Sequence variants of a nanobody against a DUF4154 protein

The target is a DUF4154 domain-containing protein from Pseudomonadota: MTGRHARRFWLPALFVLGNAIAAPALSAETGAQSRADAVGQVVMGILSYARWPQQPDVIRLCVVGDPAYANALLDGTASPVGLPVRIGVALPDSSRLAEDCDAVYLGGLNEARRQKVLQHIVGRPVLSIVEDDAECAVGAMFCLDVGPERVRFQVNLDSVTRSGVRINPNVLQLSRRRPSP

The starting nanobody, numbered sequentially along its chain, is: QVQLVESGGGLVQAGGSLRLSCAASGFIVSFVDMGWYRQAPGKQRELVAAITVSGSTNYGDSVKGRFTISRGNAKNTVYLQMNSLSVEDTAVYYCARLLFIAGSNPFNYPVRYWGQGTQVTVSS

Backbone model:
């Protein structure tokens, strides 16, 4: 007789946390949807504070890679009233990013691919947002920090300046807001 | 919550006309690319017509000159006017919200949302 069954029988109370296990699983699914909704709201807010050198009638937002938090954007449920944003996708190695997109949202790319995307738009009027470079190290204009309770972001001012896209400083108020539960 | 609801399908004689409507909620149709697909019995679903945000239109070869896609003055409705119908047009017709692919055309756009479909039957 091994000690395996004695451990199972001796500590049944530790396994009664099964209710907690079920609750965390449900909370995790709700939390993932809440994070995608919060990201969508922050991204649309960022776009609303931006001005391009030639203002597009409809802002073309291209999702690039396999981001974890883009579903509300892709579903179109994050659009603010009166901001015309066309949602689409672009391949990471597209040579036409600056021609076909006014903004890019990057996620789920390794560092080399992320740098290549950003190199294709350097000095071009393309607003860049990355969800998974919280240190803002690779040259995106906005770098999200997606937490369980709120979405924050850093702004890379050198990248903003090089793009020629003007950003209203009030955009920083979005970083201080907490997403609705 | 996004919803696409097709209406206007039914039985029509060959040579006749039919107008399909797609009422959308949860987004503004003039800010997105929209399409009509159809699926005939035993065939794969195929793009029939698309309208982009800029208003550019694309049509499948078998319906060019006979079908017209448009957006209505009501901001959230897309239409498909179908003229000179033949038996080969018999299918379930689906409204679709598209995601553009940068550098591509609507025949390659993935569908983000489908409607429930409306049956069109053309009798000889």
């Amino acid at each position: 007789m091994t000690g395996r069954h004695a451990r199972r029988f001796w500590l049944p109370a530790l396994f009664v946390l099964g209710n907690a296990i079920a609750a965390p699983a449900l909370s995790a699914e709700t939390g993932a949807q809440s994070r995608a909704d919060a990201v969508g709201q922050v991204v649309m807010g960022i776009l609303s504070y931006a001005r391009w050198p030639q203002q597009p009638d409809v802002i073309r937002l291209c999702v690039v890679g396999d981001p974890a938090y883009a579903n509300a954007l892709l579903d179109g449920t994050a659009s603010p009233v009166g901001l015309p944003v066309r949602i689409g996708v672009a391949l990471p190695d597209s040579s036409r990013l600056a021609e076909d997109c006014d903004a890019v949202y990057l996620g789920g790319l390794n560092e080399a691919r992320r740098q290549k995307v950003l190199q294709h738009i350097v000095g071009r009027p393309v607003l860049s947002i990355v969800e998974d470079d919280a240190e803002c190290a690779v040259g995106a204009m906005f770098c999200l920090d997606v937490g369980p309770e709120r979405v924050r972001f850093q702004v890379n001012l050198d990248s903003v300046t090089r793009s020629g896209v003007r950003i209203n400083p009030n955009v920083l108020q979005l970083s201080r807001r907490r997403p609705s539960p | 919550q996004v919803q696409l609801v097709e209406s206007g399908g039914g039985l029509v004689q060959a040579g006749g006309s039919l107008r399909l409507s797609c009422a959308a909620s949860g987004f503004i149709v003039s800010f997105v690319d929209m399409g009509w697909y159809r699926q005939a019995p035993g065939k794969q679903r195929e793009l029939v017509a698309a309208i982009t945000v800029s208003g550019s239109t694309n049509y499948g070869d078998s319906v060019k000159g006979r079908f017209t896609i448009s957006r209505g003055n009501a901001k959230n409705t897309v239409y498909l006017q179908m003229n000179s119908l033949s038996v080969e047009d018999t299918a379930v017709y689906y409204c679709a919200r598209l995601l553009f692919i940068a550098g591509s055309n609507p025949f390659n756009y993935p569908v983000r949302y489908w409607g429930q479909g409306t049956q069109v039957t053309v009798s000889s």

All structures and effects described here are computational predictions, with no confirmation by experiment.

The first step pairs p.Phe31Asn with p.Phe100Tyr, and the predicted effect on binding is about neutral. In CDR1, Phe31 rests on target Pro84, whereas Asn31 only grazes the target. In CDR3, Tyr100 keeps the backbone hydrogen bond to target Val89 but loses packing against Cys62 and Ile87. These losses carry no evident cost, and the starting design remains the parent sequence, on which the next variant is built.

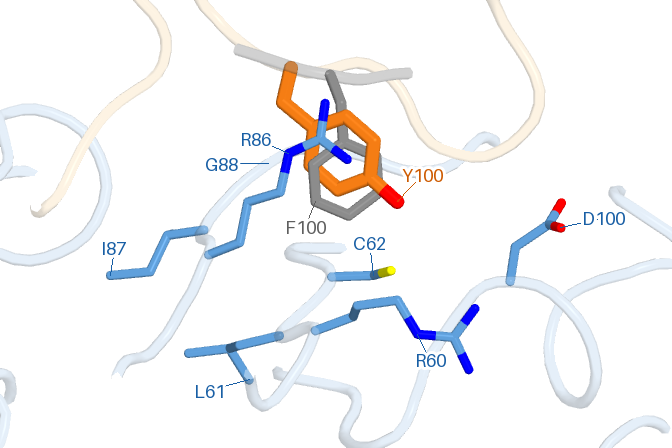
The p.Phe100Tyr site, with the old side chain in gray, the new one in orange, and target residues including Cys62, Arg86 and Ile87 in blue. Only one of the repeated predictions is pictured each time, with dashes for its possible hydrogen bonds; the text counts only contacts that most of the models share.

With p.Asp33Gln and p.Gly103Arg, the modelled hold on the target is far looser. In the parent sequence, Asp33 forms a salt bridge with target Arg86, and the Gly103 backbone hydrogen-bonds to target Asp100. The variant cannot be placed reliably, so lost charge and added bulk are only possible explanations. Neither mutation is kept.

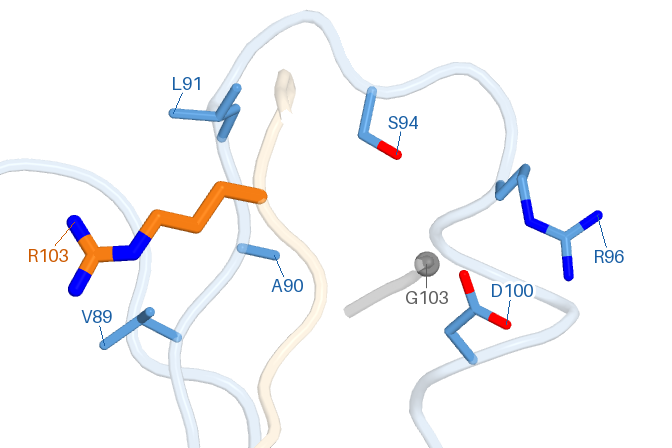
The p.Gly103Arg site laid onto the parent's pose, near target Ser94, Arg96 and Asp100.

Predicted binding after p.Leu99Pro and p.Ile101Leu is far worse than that of the parent sequence. Binder Leu99 normally lies against target Leu74 and Ile87, and binder Ile101 against Val89. No dependable pose emerges for the variant, which is dropped. Proline may distort the CDR3 backbone, though its effect is not isolated.

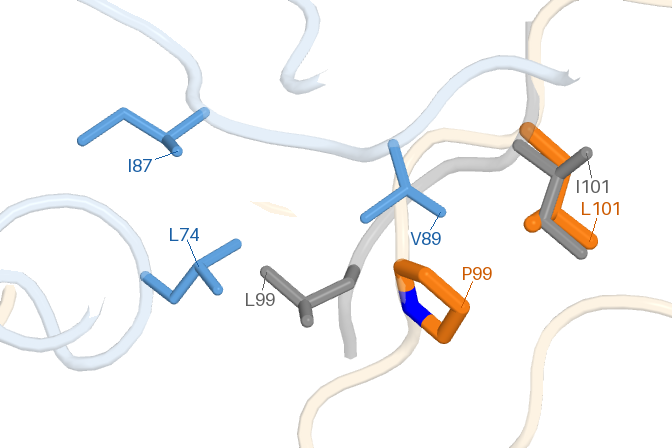
The mutations p.Leu99Pro and p.Ile101Leu beside target Leu74, Ile87 and Val89.

Together, p.Leu99Val and p.Phe100Leu are predicted to reduce binding sharply. The original side chains cover target Cys62, Leu74 and the strand from Arg86 to Gly88, while the variant's placement is uncertain. Both replacements are hydrophobic but smaller, suggesting that size and shape matter here. The parent sequence stays.

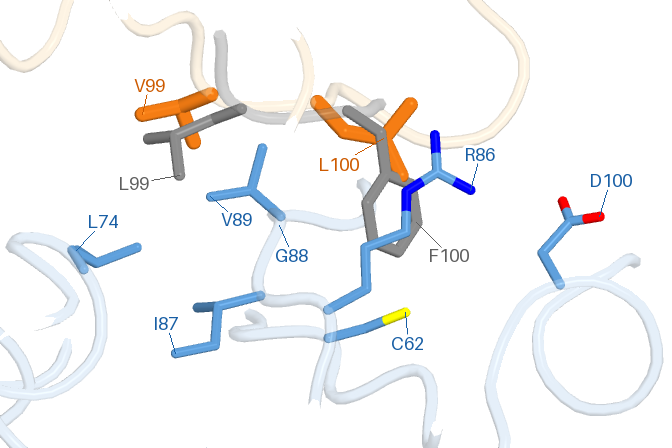
The mutations p.Leu99Val and p.Phe100Leu with target Cys62, Leu74 and Arg86 to Val89.

The next step, p.Phe31Trp with p.Arg112Ser, is computed to favor binding. The larger Trp31 ring extends the contact at target Pro84 across Val81, Gly82 and Leu83. The pose shifts, and binder Ile28 also reaches target Val81. Ser112 gives up the salt bridge to target Asp75, and binder Tyr113 loses that partner too. The broader loop packing plausibly outweighs these losses, and the variant becomes the parent sequence.

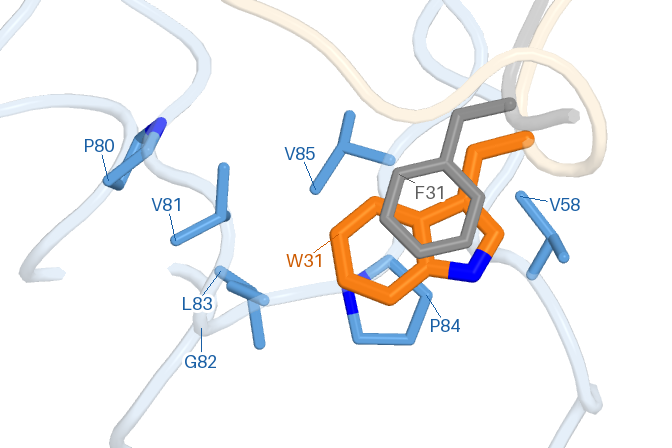
The p.Phe31Trp site and target residues Pro80 to Val85.

On this prediction, p.Asn108Pro and p.Ser112Arg would make binding stronger. Where Ser112 only brushes target Leu74, the restored arginine lies against Leu74 and Asp75, hydrogen-bonds to Asn71 and pairs its positive charge with Asp75. The pose shifts again, moving binder Trp31 onto target Ala78, Ser79 and Pro80. Binder position 108 has no lasting contact before or after, although proline might help by stiffening CDR3. Both mutations are carried forward.

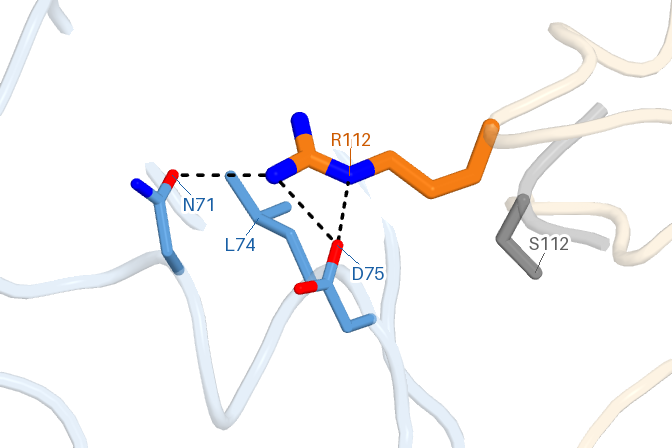
The p.Ser112Arg site with target Asn71, Leu74 and Asp75.

For p.Arg97Ser with p.Leu99Gln, the predicted effect is strongly unfavorable. Arg97 hydrogen-bonds to the backbone of target Leu73 and Leu74, which serine seems too short to reach. Gln99 meets target Val89 in place of Leu74 and Ile87, leaving those hydrophobic side chains without their leucine partner. Either loss could be responsible, and the pair is discarded.

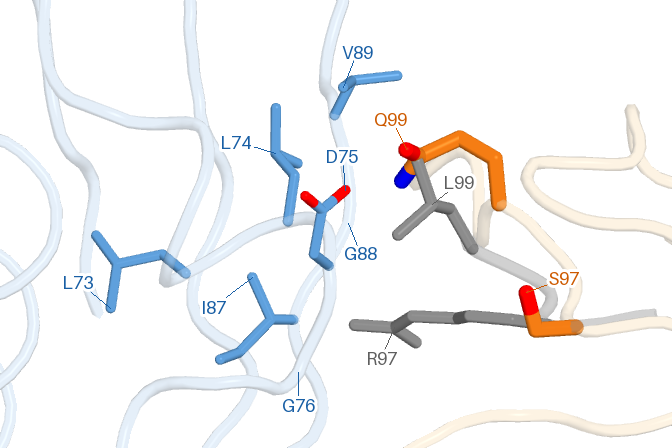
The mutations p.Arg97Ser and p.Leu99Gln near target Leu73, Leu74, Ile87 and Val89.

Judged against the parent sequence, the variant with p.Gly26Ala and p.Arg112His has a much looser predicted hold. Binder residue 26 skims target Thr77 in either form. His112 touches target Leu74 and bonds to its backbone, but lacks arginine's links to Asn71 and Asp75. Binder Phe100 also loses its backbone bond to target Ile87. Since an earlier variant improves with Ser112, the missing salt bridge is probably only part of the explanation. Neither mutation is retained.

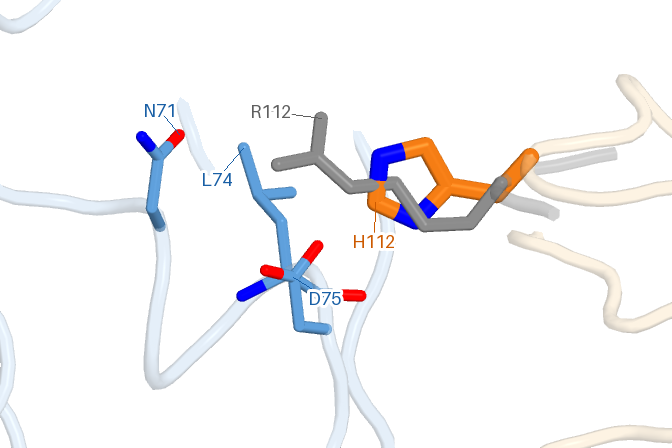
The p.Arg112His site with target Asn71, Leu74 and Asp75.

After p.Val32Gln and p.Phe100Ile, computed binding is far worse. Gln32 trades valine's contact with target Gly76 for hydrogen bonds to the backbone of Val85 and Ile87. Phe100, however, spans target Arg60, Cys62 and Arg86 to Gly88, with backbone bonds to Ile87 and Val89, whereas Ile100 hardly reaches the strand. Losing this anchor likely costs more than the new bonds return, and the parent sequence stands.

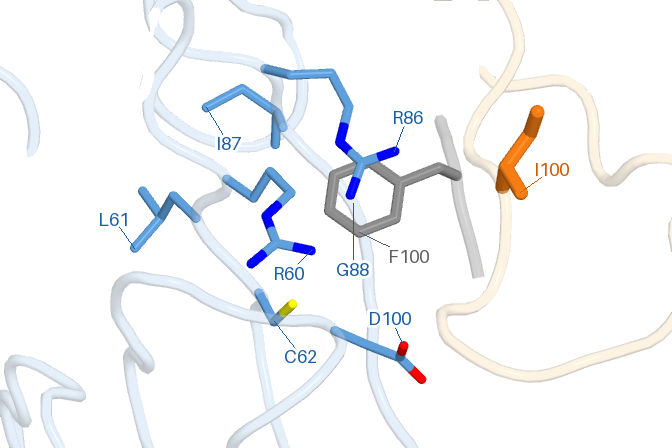
The p.Phe100Ile site among target Arg60, Cys62 and Arg86 to Gly88.

In this binder, p.Trp31Gln and p.Pro110Leu boost predicted binding. Trp31 lies across target Ala78 to Pro80, while Gln31 keeps the Pro80 contact and hydrogen-bonds to Ser79. Leu110 settles against target Val89, which proline only skims, and binder Ala102 and Phe107 gain contact with target Asp100. A polar partner for the loop and extra hydrophobic cover for the strand may both help. This variant becomes the parent sequence.

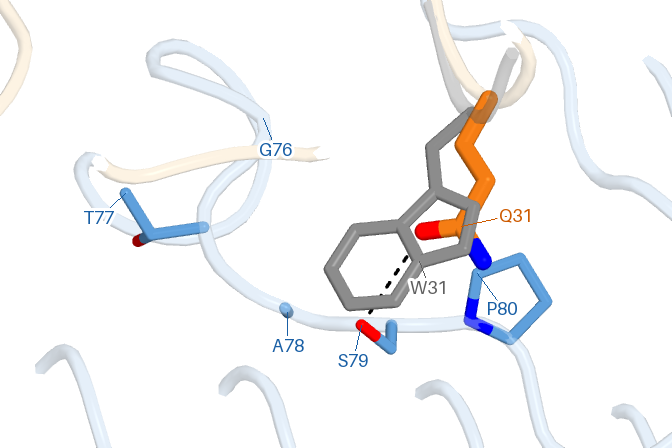
The p.Trp31Gln site and target residues Gly76 to Pro80.

The step combining p.Leu99Gly and p.Phe100Trp is modelled as highly unfavorable. Glycine has no side chain to replace leucine against target Leu74 and Ile87. Trp100 retains much of phenylalanine's packing but loses both its contact and its backbone bond with target Ile87. Both mutations thus withdraw from the same strand residue, a plausible cause of the drop, and neither is kept.

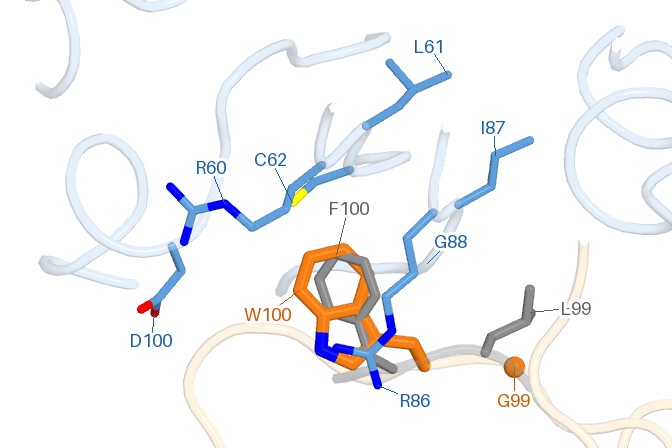
The mutations p.Leu99Gly and p.Phe100Trp with target Arg60, Cys62, Arg86 and Ile87.

Introducing p.Gly26Leu and p.Phe27Glu is expected to leave binding about the same. Leu26, like glycine, merely grazes target Thr77, and Glu27 loses phenylalanine's faint contacts with target Asp75 to Thr77. Elsewhere, some packing is gained while binder Tyr113 loses a hydrogen bond to target Asp75. The two mutated positions appear peripheral, and the parent sequence is unchanged.

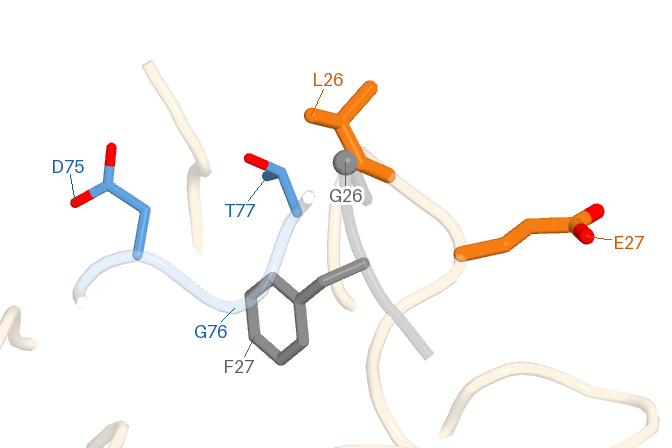
The mutations p.Gly26Leu and p.Phe27Glu near target Asp75, Gly76 and Thr77.

The predicted effect of p.Asn105Trp with p.Phe107Gln is unfavorable. Binder residue 105 makes no persistent contact in either form. Gln107 loses the ring's packing against target Asp100, and binder Ala102 and Gln31 lose packing against target Asp100 and Pro80, respectively. Phe107 may help seat this part of CDR3, though an indirect effect of Trp105 remains possible. The pair is set aside.

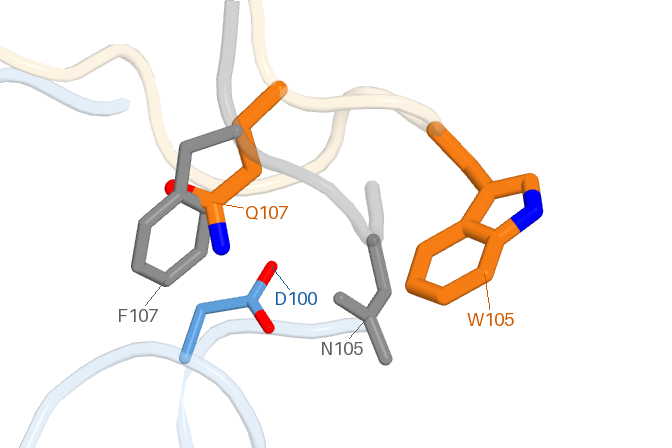
The mutations p.Asn105Trp and p.Phe107Gln near target Asp100, with the parent laid onto the variant's pose.

With p.Thr52Asp and p.Phe100Trp, the modelled grip is far looser than that of the parent sequence. In CDR2, Asp52 keeps threonine's contact with target Arg86 and adds a salt bridge. Trp100 covers the same target residues as phenylalanine but again lacks the backbone bond to Ile87, and binder Gln31 and Phe107 lose packing. The larger ring may disturb backbone pairing in a way the new charge pair cannot offset. Both mutations are dropped.

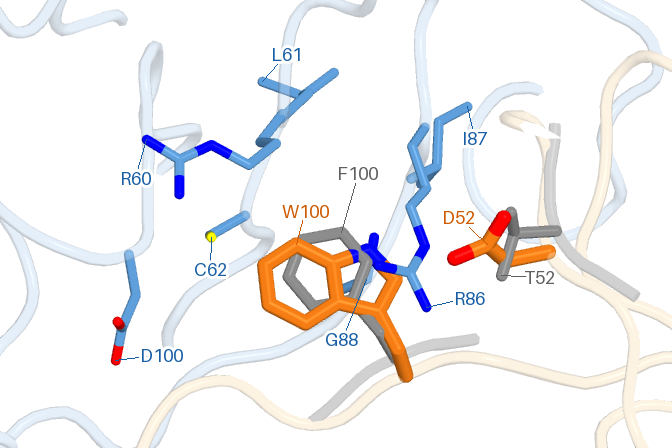
The mutations p.Thr52Asp and p.Phe100Trp with target Arg60, Cys62, Arg86 and Ile87.

Binding after p.Arg97Gly and p.Ile101Tyr is predicted to be far worse. Tyr101 preserves the contact with target Val89 and extends to Leu91, but Gly97 loses arginine's bonds to the backbone of target Leu73 and Leu74. This echoes the Ser97 variant, although the aromatic residue at 101 could also be costly. The parent sequence stays.

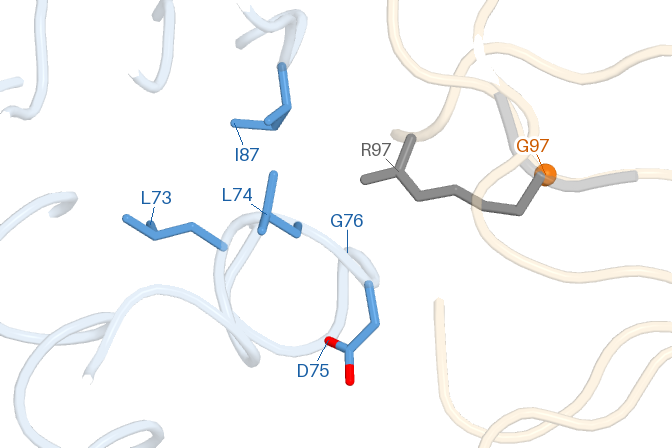
The p.Arg97Gly site with target Leu73 to Gly76 and Ile87.

The pair p.Ser54Phe and p.Ile101Phe greatly reduces computed binding. Phe54 rests on target Val58, which serine scarcely meets, and Phe101 adds target Leu91 to the existing Val89 contact. The contacts do not explain the decline, a reminder that touching more of the target need not mean fitting it better. The variant is not carried forward.

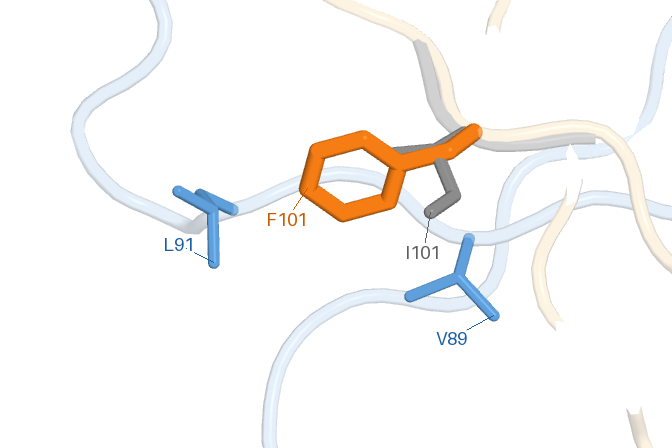
The p.Ile101Phe site beside target Val89 and Leu91.

The step with p.Leu99Ile and p.Phe100Tyr is unfavorable for predicted binding. Ile99 keeps target Leu74 but exchanges Ile87 for Gly88 and Val89. Tyr100 loses target Arg60 and Cys62, along with the backbone bond to Ile87. Tyrosine is tolerated in the first step, so the cost may come from isoleucine's different branching or from the changed parent sequence. Neither mutation is adopted.

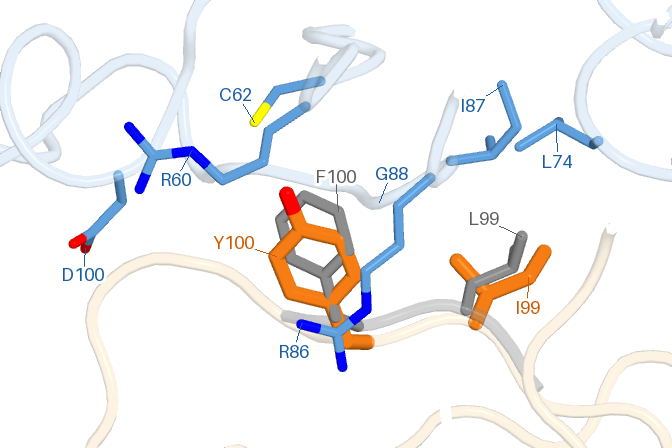
The mutations p.Leu99Ile and p.Phe100Tyr with target Arg60, Cys62, Leu74 and Ile87.

As modelled, p.Ile101Arg and p.Gly103Ile would make binding much weaker. Arg101 retains only a trace of isoleucine's contact with target Val89. Ile103 reaches target Leu91 but forfeits glycine's backbone hydrogen bond to target Asp100. A charge beside valine and a bulky side chain in place of glycine may both fit poorly, and the parent sequence is retained.

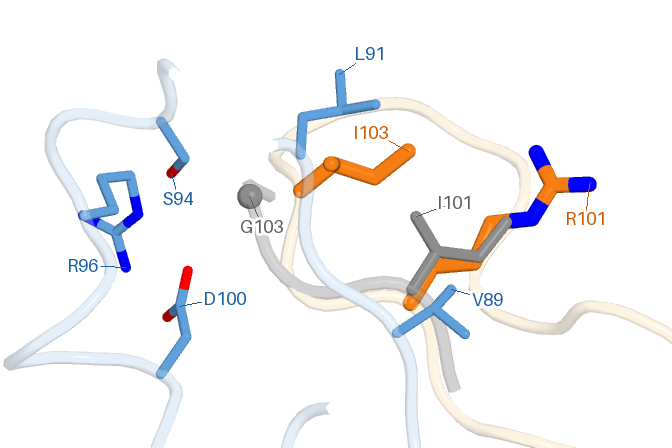
The mutations p.Ile101Arg and p.Gly103Ile near target Val89, Leu91 and Asp100.

The best design overall carries p.Phe31Gln, p.Asn108Pro and p.Pro110Leu relative to the starting nanobody, and is predicted to bind far better, with a confidently modelled interface. Its sequence is: QVQLVESGGGLVQAGGSLRLSCAASGFIVSQVDMGWYRQAPGKQRELVAAITVSGSTNYGDSVKGRFTISRGNAKNTVYLQMNSLSVEDTAVYYCARLLFIAGSNPFPYLVRYWGQGTQVTVSS

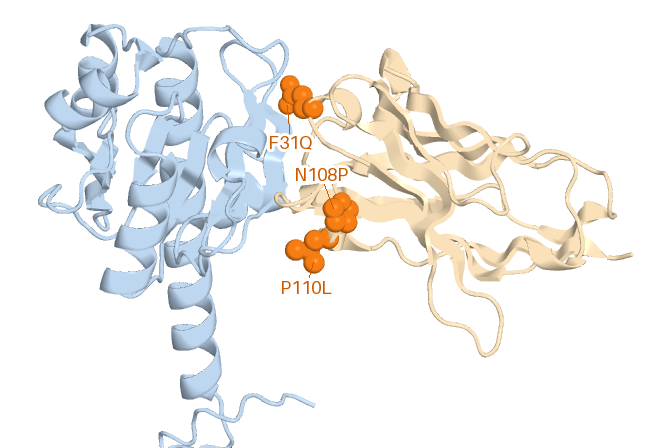
The whole final complex, with the target in pale blue, the binder in pale orange, and side chains that differ from the start as orange spheres.

The predictions favor a binder whose CDR3 pairs with the target strand at Ile87 and Val89 through the backbones of binder Phe100 and Ala102. Around this pairing, they prefer leucine at 99 to cover target Leu74 and Ile87, phenylalanine at 100 to reach target Arg60 and Cys62, isoleucine at 101 against target Val89, and glycine at 103 beside target Asp100. Binder Phe107 and Leu110 extend the packing, with Pro108 between them.

The favored polar contacts join binder Arg97 to the backbone of the target's Leu73 and Leu74, binder Arg112 and Tyr113 to target Asp75, binder Asp33 to target Arg86, and binder Gln31 to target Ser79. Because the mutations come in pairs, each single preference is an inference. With that caution, the predictions argue against shortening Arg97, replacing Leu99, putting tryptophan or an aliphatic residue at 100, placing an aromatic or charged residue at 101, adding bulk at 103, or using histidine at 112.